Mutating a minibinder against a peptidyl-prolyl isomerase

The target is a peptidyl-prolyl cis-trans isomerase from a Planctomycetota bacterium, an enzyme of the class that interconverts the two forms of peptide bonds preceding proline. Its site spans strands, short helices and loops, mixing hydrophobic patches with acidic side chains.

Target sequence: MDNNTVAIDTVVDIHYSLKLDDGKLVESSAGGEPLTYLHGHGALVPGLEEQTTGKTVGDRFSVSVPAEEGYGMPDAEAIQQVPRTAFPDDVELEVGLAMQASTEDGDSMLLRVVELGDENVTVDFNHPLAGETLHFEIEILAVRVATQEEIKNCHAHDDDCGHDHG

Starting binder, 82 residues: SRDDYVKFYLEFKGGSRILIYRIEREGDKYYVYLIVEDPDNPGRREYRNFVQEYDSKEDAREFLRRLRRIYRYPKPPAYARR

Backbone model:
């Protein structure tokens, strides 16, 4: 009972699928390896992690996560104009071009071109799923207590693991 | 101060660039500029584009925090494995 229960500092194996409001399937683990993650340290979107706490091995359930507990709401100020001259001449600019971006803290994502103007390129800094309600189907396959090394590795992986919930 | 700028390191097939959003005071206003640098030529002629103006430094800093905060949300199961 206790060793089958999802809690902070447990390593959890799940199968999942993620759909949007329009039924579009975004991602699924079906037919492949389950997802293994350390629970309680931000590996899952907050709304999903919260709703998965207390589940047991063999549970199958649906979770709908509103955008504010998922990837957040789109921020109009995160849609930015970047001069075309900022890009090397040999880069072919087109709508949908994805660019890897990172910060000094090591965070990264893909930025996407959403519009081409005469002098500027419009780049969307928002997460691709910002504003979306996330519809998860989850199956809990296995749960175990994490080792101290696993807990420490998450802290080392994500600068935010130990501090970001204040 | 680190609160007065944010840097994005962009990588693409043909090279890389650093995008810097920086607050600059001009008179009674605080301006956010986008500055673009080539990491292979630091200090070279910068591209400087006006982004937004604010009446207070804190409002300009909040813009930078909002832009930076996009990266701080937890990674989803759909995107991340440990």
């Amino acid at each position: 009972m206790d060793n089958n229960t999802v809690a902070i500092d447990t390593v959890v194996d799940i199968h999942y699928s993620l759909k949007l409001d329009d039924g579009k399937l975004v991602e699924s683990s079906a037919g492949g390896e389950p997802l293994t993650y350390l629970h309680g340290h931000g590996a899952l979107v907050p709304g999903l992690e919260e709703q998965t706490t207390g589940k047991t091995v063999g549970d199958r359930f649906s979770v709908s996560v509103p955008a504010e507990e998922g990837y957040g709401m789109p921020d109009a100020e995160a849609i930015q104009q970047v001069p075309r001259t900022a890009f090397p001449d040999d880069v072919e600019l087109e709508v949908g071009l994805a660019m890897q971006a990172s910060t000094e803290d090591g965070d990264s994502m893909l930025l996407r071109v959403v519009e081409l103007g005469d002098e500027n390129v419009t780049v969307d800094f928002n997460h691709p799923l910002a504003g979306e309600t996330l519809h998860f189907e989850i199956e809990i396959l296995a749960v175990r207590v994490a080792t101290q090394e696993e807990i420490k590795n998450c802290h080392a992986h994500d600068d935010d693991c130990g501090h970001d919930h204040g | 101060s680190r609160d007065d700028y944010v840097k994005f390191y962009l990588e693409f097939k043909g090279g890389s660039r650093i995008l810097i959003y920086r607050i600059e005071r001009e008179g009674d206003k605080y301006y956010v500029y986008l500055i673009v640098e080539d990491p292979d030529n630091p200090g070279r002629r910068e591209y400087r584009n006006f982004v937004q103006e604010y009446d207070s430094k804190e409002d300009a800093r909040e813009f930078l925090r909002r832009l930076r905060r996009i990266y701080r949300y937890p990674k989803p199961p759909a995107y991340a494995r440990r």

All structures and binding changes here are predicted by a model, not measured. Each step mutates the reference, the best design so far, which changes only where stated. Mutations always belong to the binder.

The first step is L10E+V51I. L10, on the first strand, packs against target A101, while V51, on the fourth, grazes target Q80. The pair is expected to weaken binding greatly, and no reliable pose emerges. A charge at a hydrophobic contact is the likelier cause, though V51I is not tested alone.

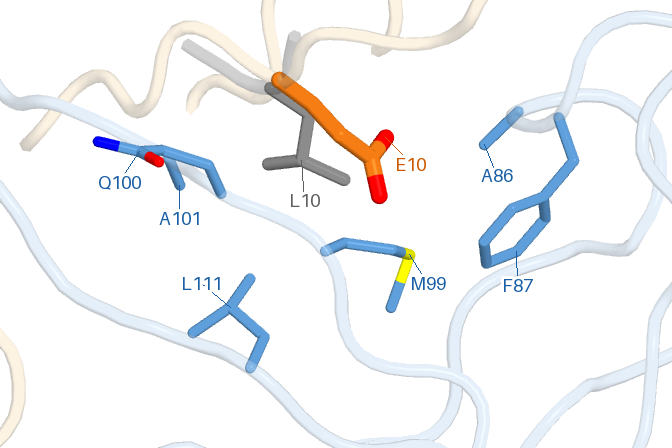
L10E is shown near target M99, A101 and L111, with the old side chain gray, the new one orange and target residues blue. Only one of the repeated predictions is pictured each time, with dashes for its possible hydrogen bonds; the text goes by what most predictions agree on, which may be fewer bonds.

In R17Y+P74W, the second-strand arginine hydrogen-bonds to the backbone of target A86 and touches P88, and the loop proline brushes target Y71. Modeling suggests that the binder loses affinity. The pose shifts, with the tryptophan against target A43, L44 and Y71 and the tyrosine touching only P88. The added hydrophobic contact may not repay the lost hydrogen bond.

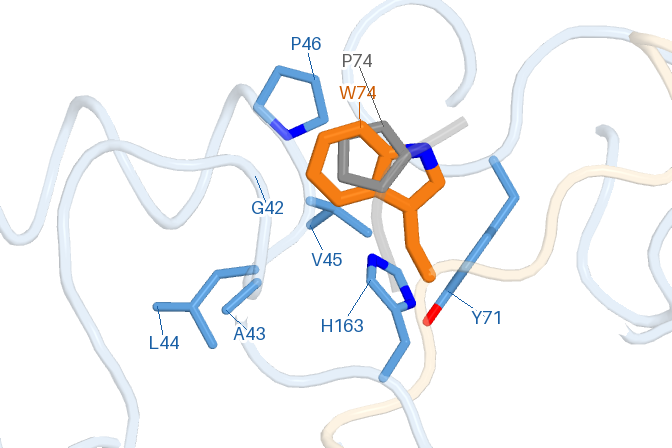
P74W is shown with target A43, L44 and Y71.

Next comes F12Y+R81V. F12, on the first strand, lies against target F87, P88, V91 and M99, whereas R81, in the tail, has no lasting contact. Introduced into this binder, the pair is predicted to be neutral. In a shifted pose the tyrosine retains V91 and M99, and binder R2 gains a salt bridge to target E104, perhaps offsetting the reduced packing.

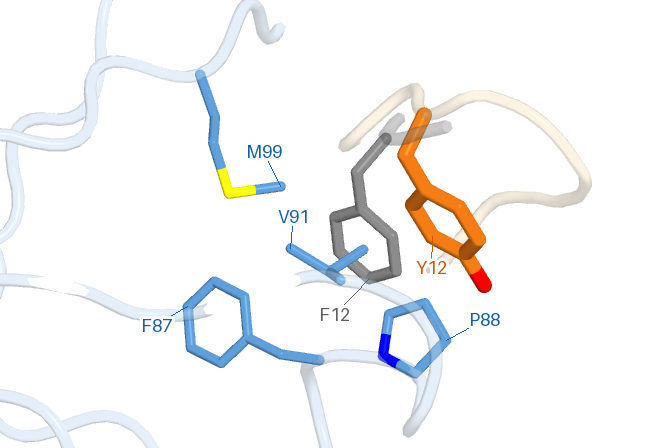
F12Y is shown with target F87, P88, V91 and M99.

F8S+N49G+L67N alters two residues that touch target F125: F8 on the first strand, which also meets T103, and L67 in the helix, which also meets A78. N49, on the fourth strand, has no steady partner. The combination is expected to weaken binding severely, leaving no dependable pose. Small polar side chains probably cannot cover F125, and glycine may also loosen the sheet.

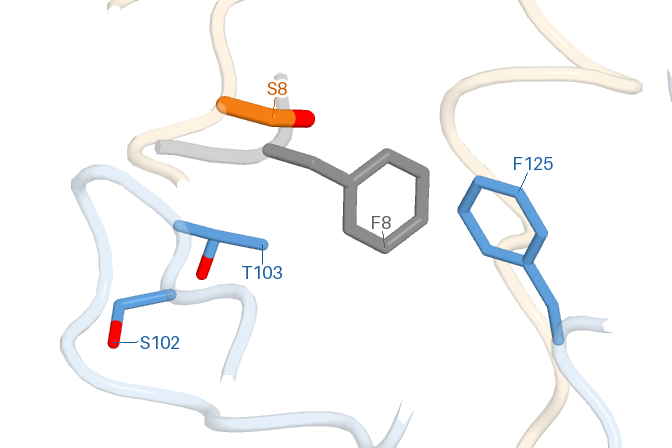
F8S is shown with target S102, T103 and F125.

In Y21I+F63D, the second-strand tyrosine hydrogen-bonds to target Q80 and rests on F125, and the helical phenylalanine contacts target E77. Modeling suggests a large loss of affinity, with no credible placement of the binder. Isoleucine cannot make that hydrogen bond and aspartate would face another acid, so either could be responsible.

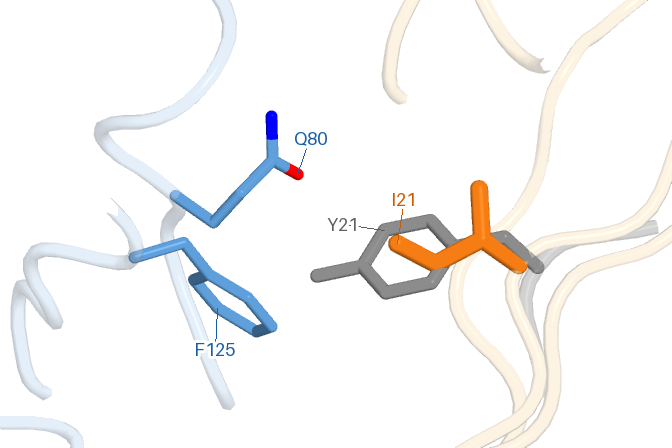
Y21I, laid onto the earlier design's pose, is shown with target Q80 and F125.

Y9Q+G15R changes a first-strand tyrosine that pairs backbones with target S102 and touches T103 and E104, and a second-strand glycine with no regular contact. The pair is a predicted improvement and becomes the reference. Q9 preserves the backbone pairing, while R15 lies on target P88 and forms a salt bridge with D90. Binder Y5 and K13 gain hydrogen bonds to target E104 and the E92 backbone, respectively. The new charge pair is a plausible source of the gain, although neither mutation is isolated.

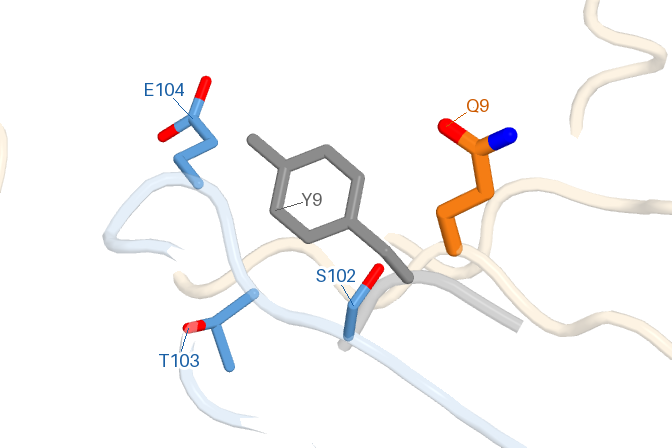
Y9Q is shown with target S102, T103 and E104.

F12V+Y21F+Y71F acts on F12 at the target's F87 patch, Y21 at target Q80, and the helical Y71, which covers target T103, M109, L111 and F125. It is expected to weaken binding. Valine loses P88, F21 loses the Q80 hydrogen bond, and F71 moves toward target A101, D107 and S108. The missing hydrogen bond may matter, since it is the only direct polar contact these side chains made.

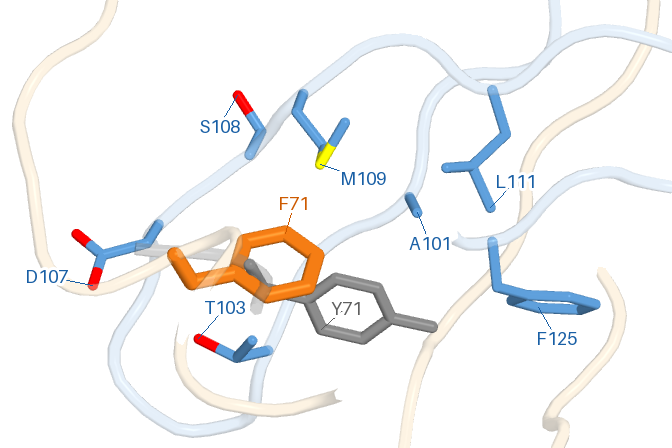
Y71F is shown with target A101, T103, D107, S108, M109, L111 and F125.

In L34G+R72Q+A80N, the third-strand leucine touches target V82, the helical arginine forms a salt bridge with target D107, and the tail alanine skims target G42 and A43. Modeling suggests that affinity falls steeply. The pose moves, G34 and N80 have no steady contacts, and Q72 scarcely reaches D107. Losing a hydrophobic contact and a charge pair together probably contributes, as may glycine's flexibility within a strand.

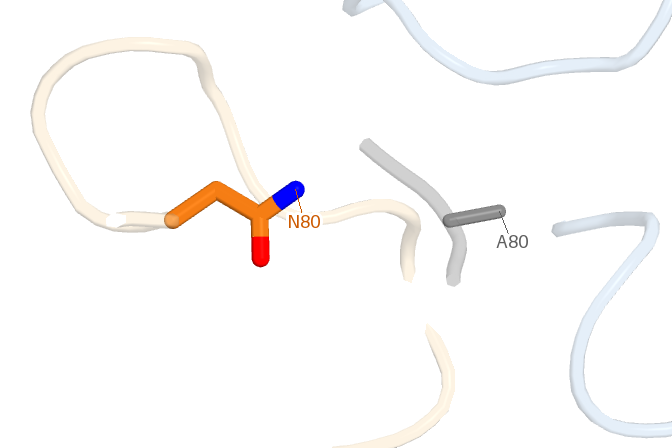
A80N is shown with the old binder laid onto the new pose and no target residue near enough to draw.

R66Y+Y79W+A80N replaces the helical R66, salt-bridged to target D75 and E77, and two tail residues with little or no target contact. It is a predicted setback. In an altered pose, Y66 hydrogen-bonds to D75 and W79 reaches target E27 and L44, but binder Y73, P76 and P77 lose contacts. A neutral ring likely suits two carboxylates poorly, and the tryptophan may displace the tail.

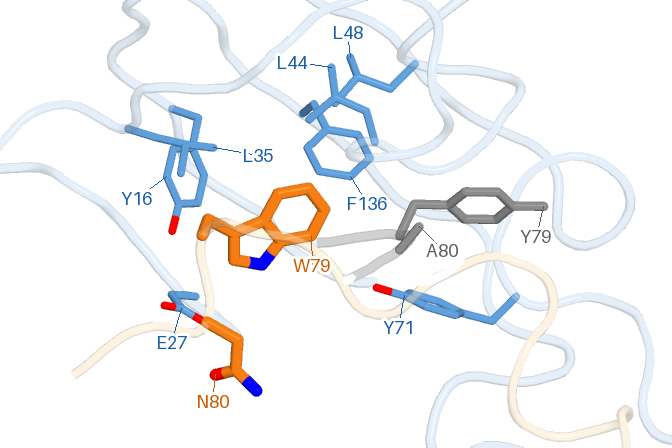
Y79W+A80N, with the old binder laid onto the new pose, is shown near target Y16, E27 and L44.

F12Y+V36I pairs the F87 patch position with a third-strand valine that rests on target A86. It is expected to leave binding essentially as is. Y12 keeps all of the phenylalanine's partners, and I36 adds target P83. Both places appear to have room for a slightly larger side chain.

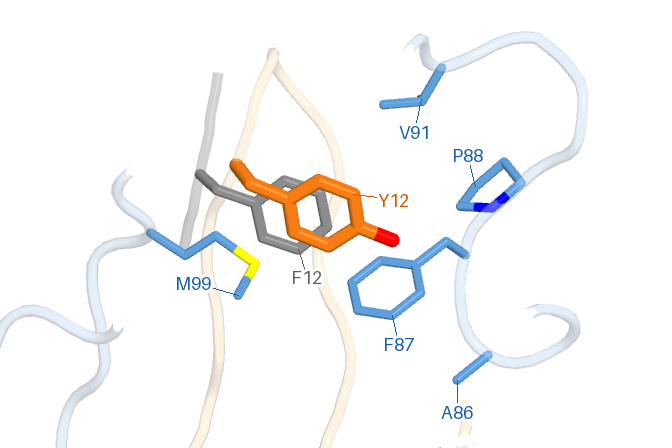
F12Y is shown with target A86, F87, P88, V91 and M99.

F12L+R66K again alters the residue on the F87 patch, along with the arginine between target D75 and E77. Modeling suggests that the binder retains its affinity. Although the pose shifts, leucine stays on the patch, trading P88 for L97, and lysine keeps both salt bridges. Hydrophobicity and positive charge, respectively, seem to count for more than exact shape.

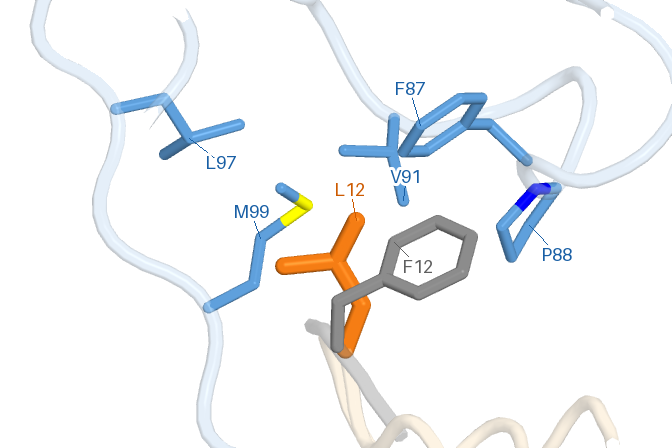
F12L is shown with target F87, P88, V91, L97 and M99.

In Y5L+R82Q, the first-strand tyrosine hydrogen-bonds to target E104, and the terminal arginine has no stable contact. The change is predicted to be neutral. Neither new residue engages the target steadily, while binder Y47 gains contact with target T85 and A86. The E104 hydrogen bond therefore looks dispensable.

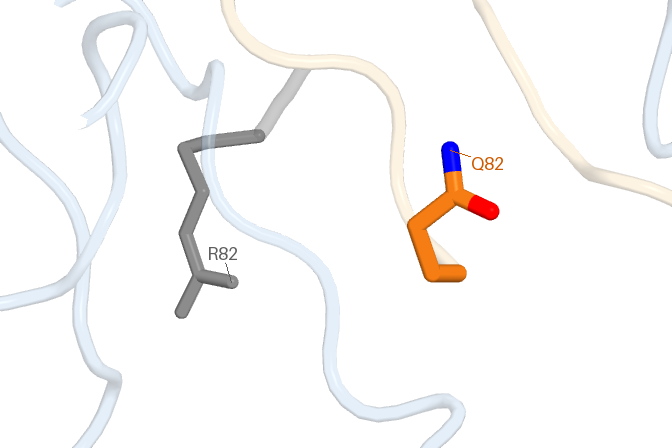
R82Q is shown with the old binder laid onto the new pose and no target residue within drawing distance.

Y5F+R17E+F63R changes that same tyrosine, the arginine bonded to the backbone of target A86, and a phenylalanine now only brushing target E77 and Q80. It is expected to weaken binding sharply. R63 forms a salt bridge with E77, but the pose shifts, binder R66 loses target D75, and binder L67 leaves target F125. Both other mutations remove hydrogen bonds. Given the tolerance of Y5L, charge reversal at position 17 and disturbance of the helix are the likelier causes.

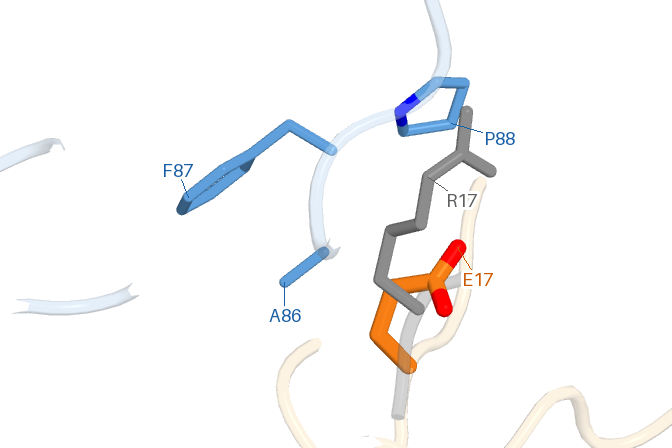
R17E is shown with target A86, F87 and P88.

In L10Y+R15Q+L67F, L10 contacts target M99, A101 and L111, R15 pairs with target D90, and L67 touches target A78 and F125. Modeling suggests a loss of affinity. The binder moves, Q15 lacks the salt bridge, and F67 exchanges A78 for Q80. Y10 hydrogen-bonds to the backbone of target A86, which binder R17 releases. The lost charge pair and crowding by larger rings could both contribute.

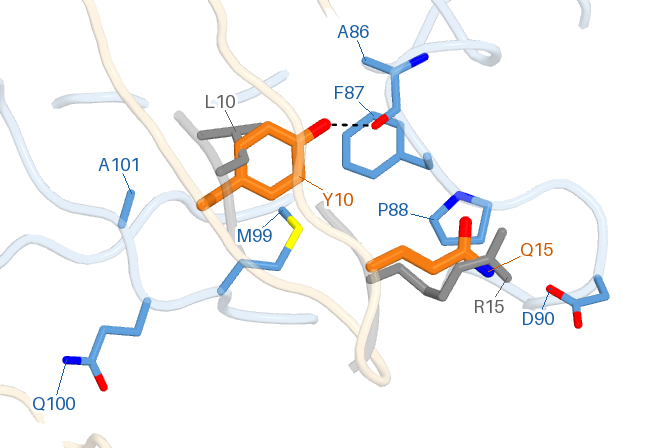
L10Y+R15Q is shown with target A86, P88, D90, M99 and A101.

F63Y+A78Q changes the phenylalanine near target E77 and Q80 and a tail alanine with no persistent contact. It is predicted to be a major setback. Y63 gains hydrogen bonds to Q80 and the E77 backbone, and Q78 finds no steady partner. The pose shifts, and binder P76 and P77 lose packing on target Y71, Y16 and L44. Tail displacement may outweigh the new bonds, but the contacts do not show which mutation causes it.

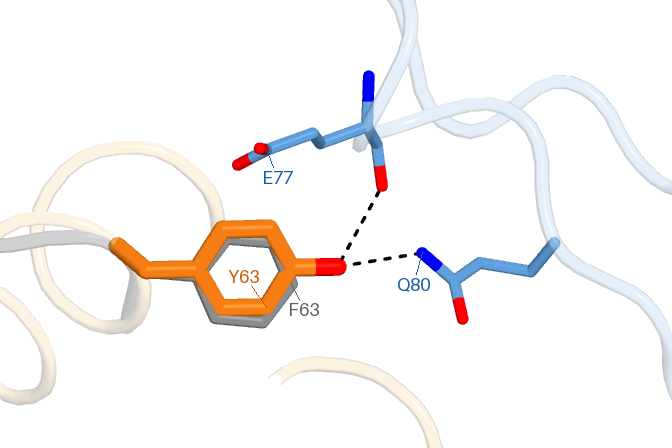
F63Y, with the old binder laid onto the new pose, is shown with target E77 and Q80.

I70Q+Y71F+K75Y alters the end of the helix and the loop beyond. I70 touches target A78 and N126, binder Y71 covers the surface around target M109, and K75 grazes the target's own Y71. The combination is expected to improve binding and becomes the reference. In a shifted pose, Q70 hydrogen-bonds to the backbone of target H127 and packs on M109, F125 and N126, while F71 spans target A101, T103 and D107 to M109. Y75 lies on target L35 and A43 and pairs backbones with A43, and binder Y73 settles onto target G42, L44 and V45. Better anchoring of this segment probably explains the gain. Y71F also appeared in a variant predicted to be weaker, so it cannot be credited alone.

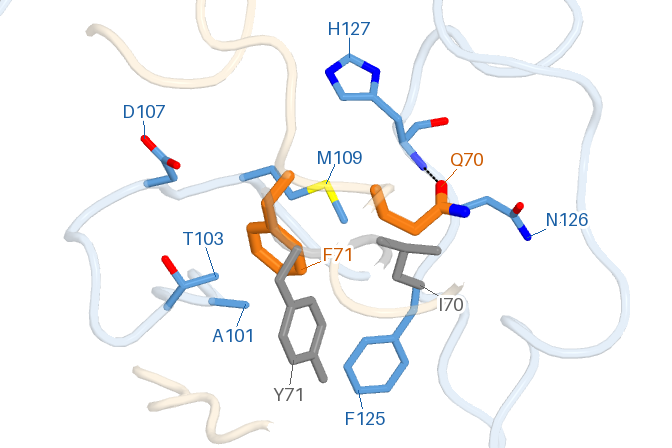
Y71F+I70Q is shown with target A101, T103, D107, M109, F125, N126 and H127.

In Q9F+F12V+P74G, Q9 pairs with the backbone of target S102, F12 occupies the F87 patch, and P74 touches target A43. Modeling suggests that affinity is retained. The pose changes, but F9 keeps the pairing and adds T103 and E104, V12 holds F87 and M99, and the G74 backbone bonds to target H127. Valine's tolerance here casts suspicion on Y21F in the earlier F12V variant, though new contacts could be compensating.

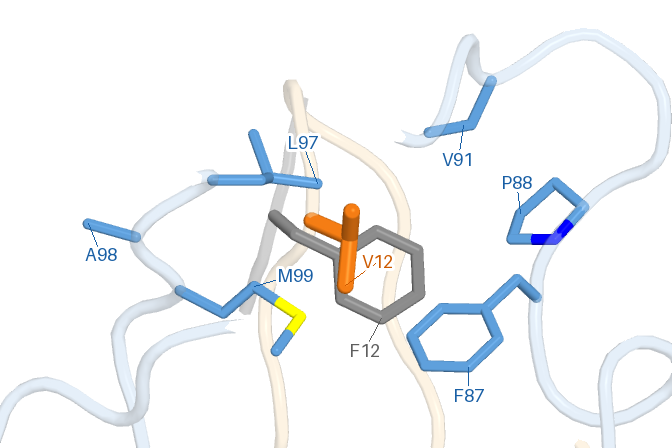
F12V is shown with target F87, P88, V91, L97 and M99.

The best design overall carries Y9Q+G15R+I70Q+Y71F+K75Y. It is predicted to bind far better than the start, with a confidently modeled interface.

Final sequence: SRDDYVKFQLEFKGRSRILIYRIEREGDKYYVYLIVEDPDNPGRREYRNFVQEYDSKEDAREFLRRLRRQFRYPYPPAYARR

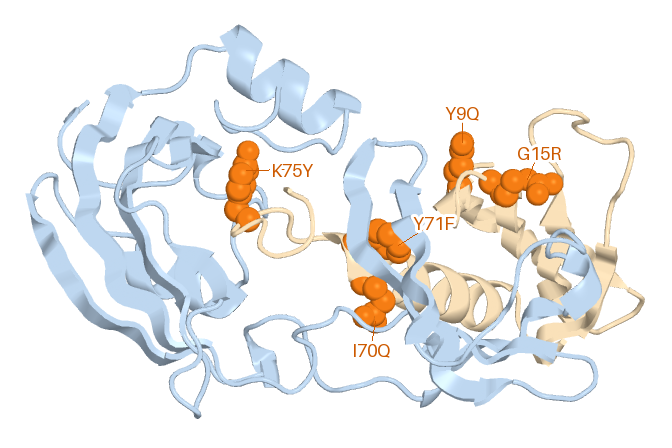
The final complex is shown with the target pale blue, the binder pale orange and side chains that differ from the start as orange spheres.

The predictions favor a binder whose first strand pairs, through positions 9 and 11, with the backbone of target S102 and Q100. Hydrophobic residues carry much of the interface: F8 and L67 on target F125, L10 on M99 and A101, and L34 on V82. Position 12, on the F87 patch, accepts several hydrophobic or aromatic side chains, and positions 5 and 9 are also permissive. Favored polar contacts are arginine at 15 for target D90, arginine at 17 for the A86 backbone, tyrosine at 21 for Q80, and arginine or lysine at 66 for D75 and E77. Further along, the model prefers glutamine at 70 by target H127, an aromatic residue at 71 over M109, and tyrosines at 73 and 75 around target G42 to V45.

Because mutations were made in groups, individual assignments remain inferences. The predictions argue against small or charged replacements at the hydrophobic contacts, acidic residues at 17 or 63, loss of positive charge at 15, 66 or 72, and changes that dislodge the tail. Every variant replacing F63 is predicted to bind far more weakly, so it is best retained.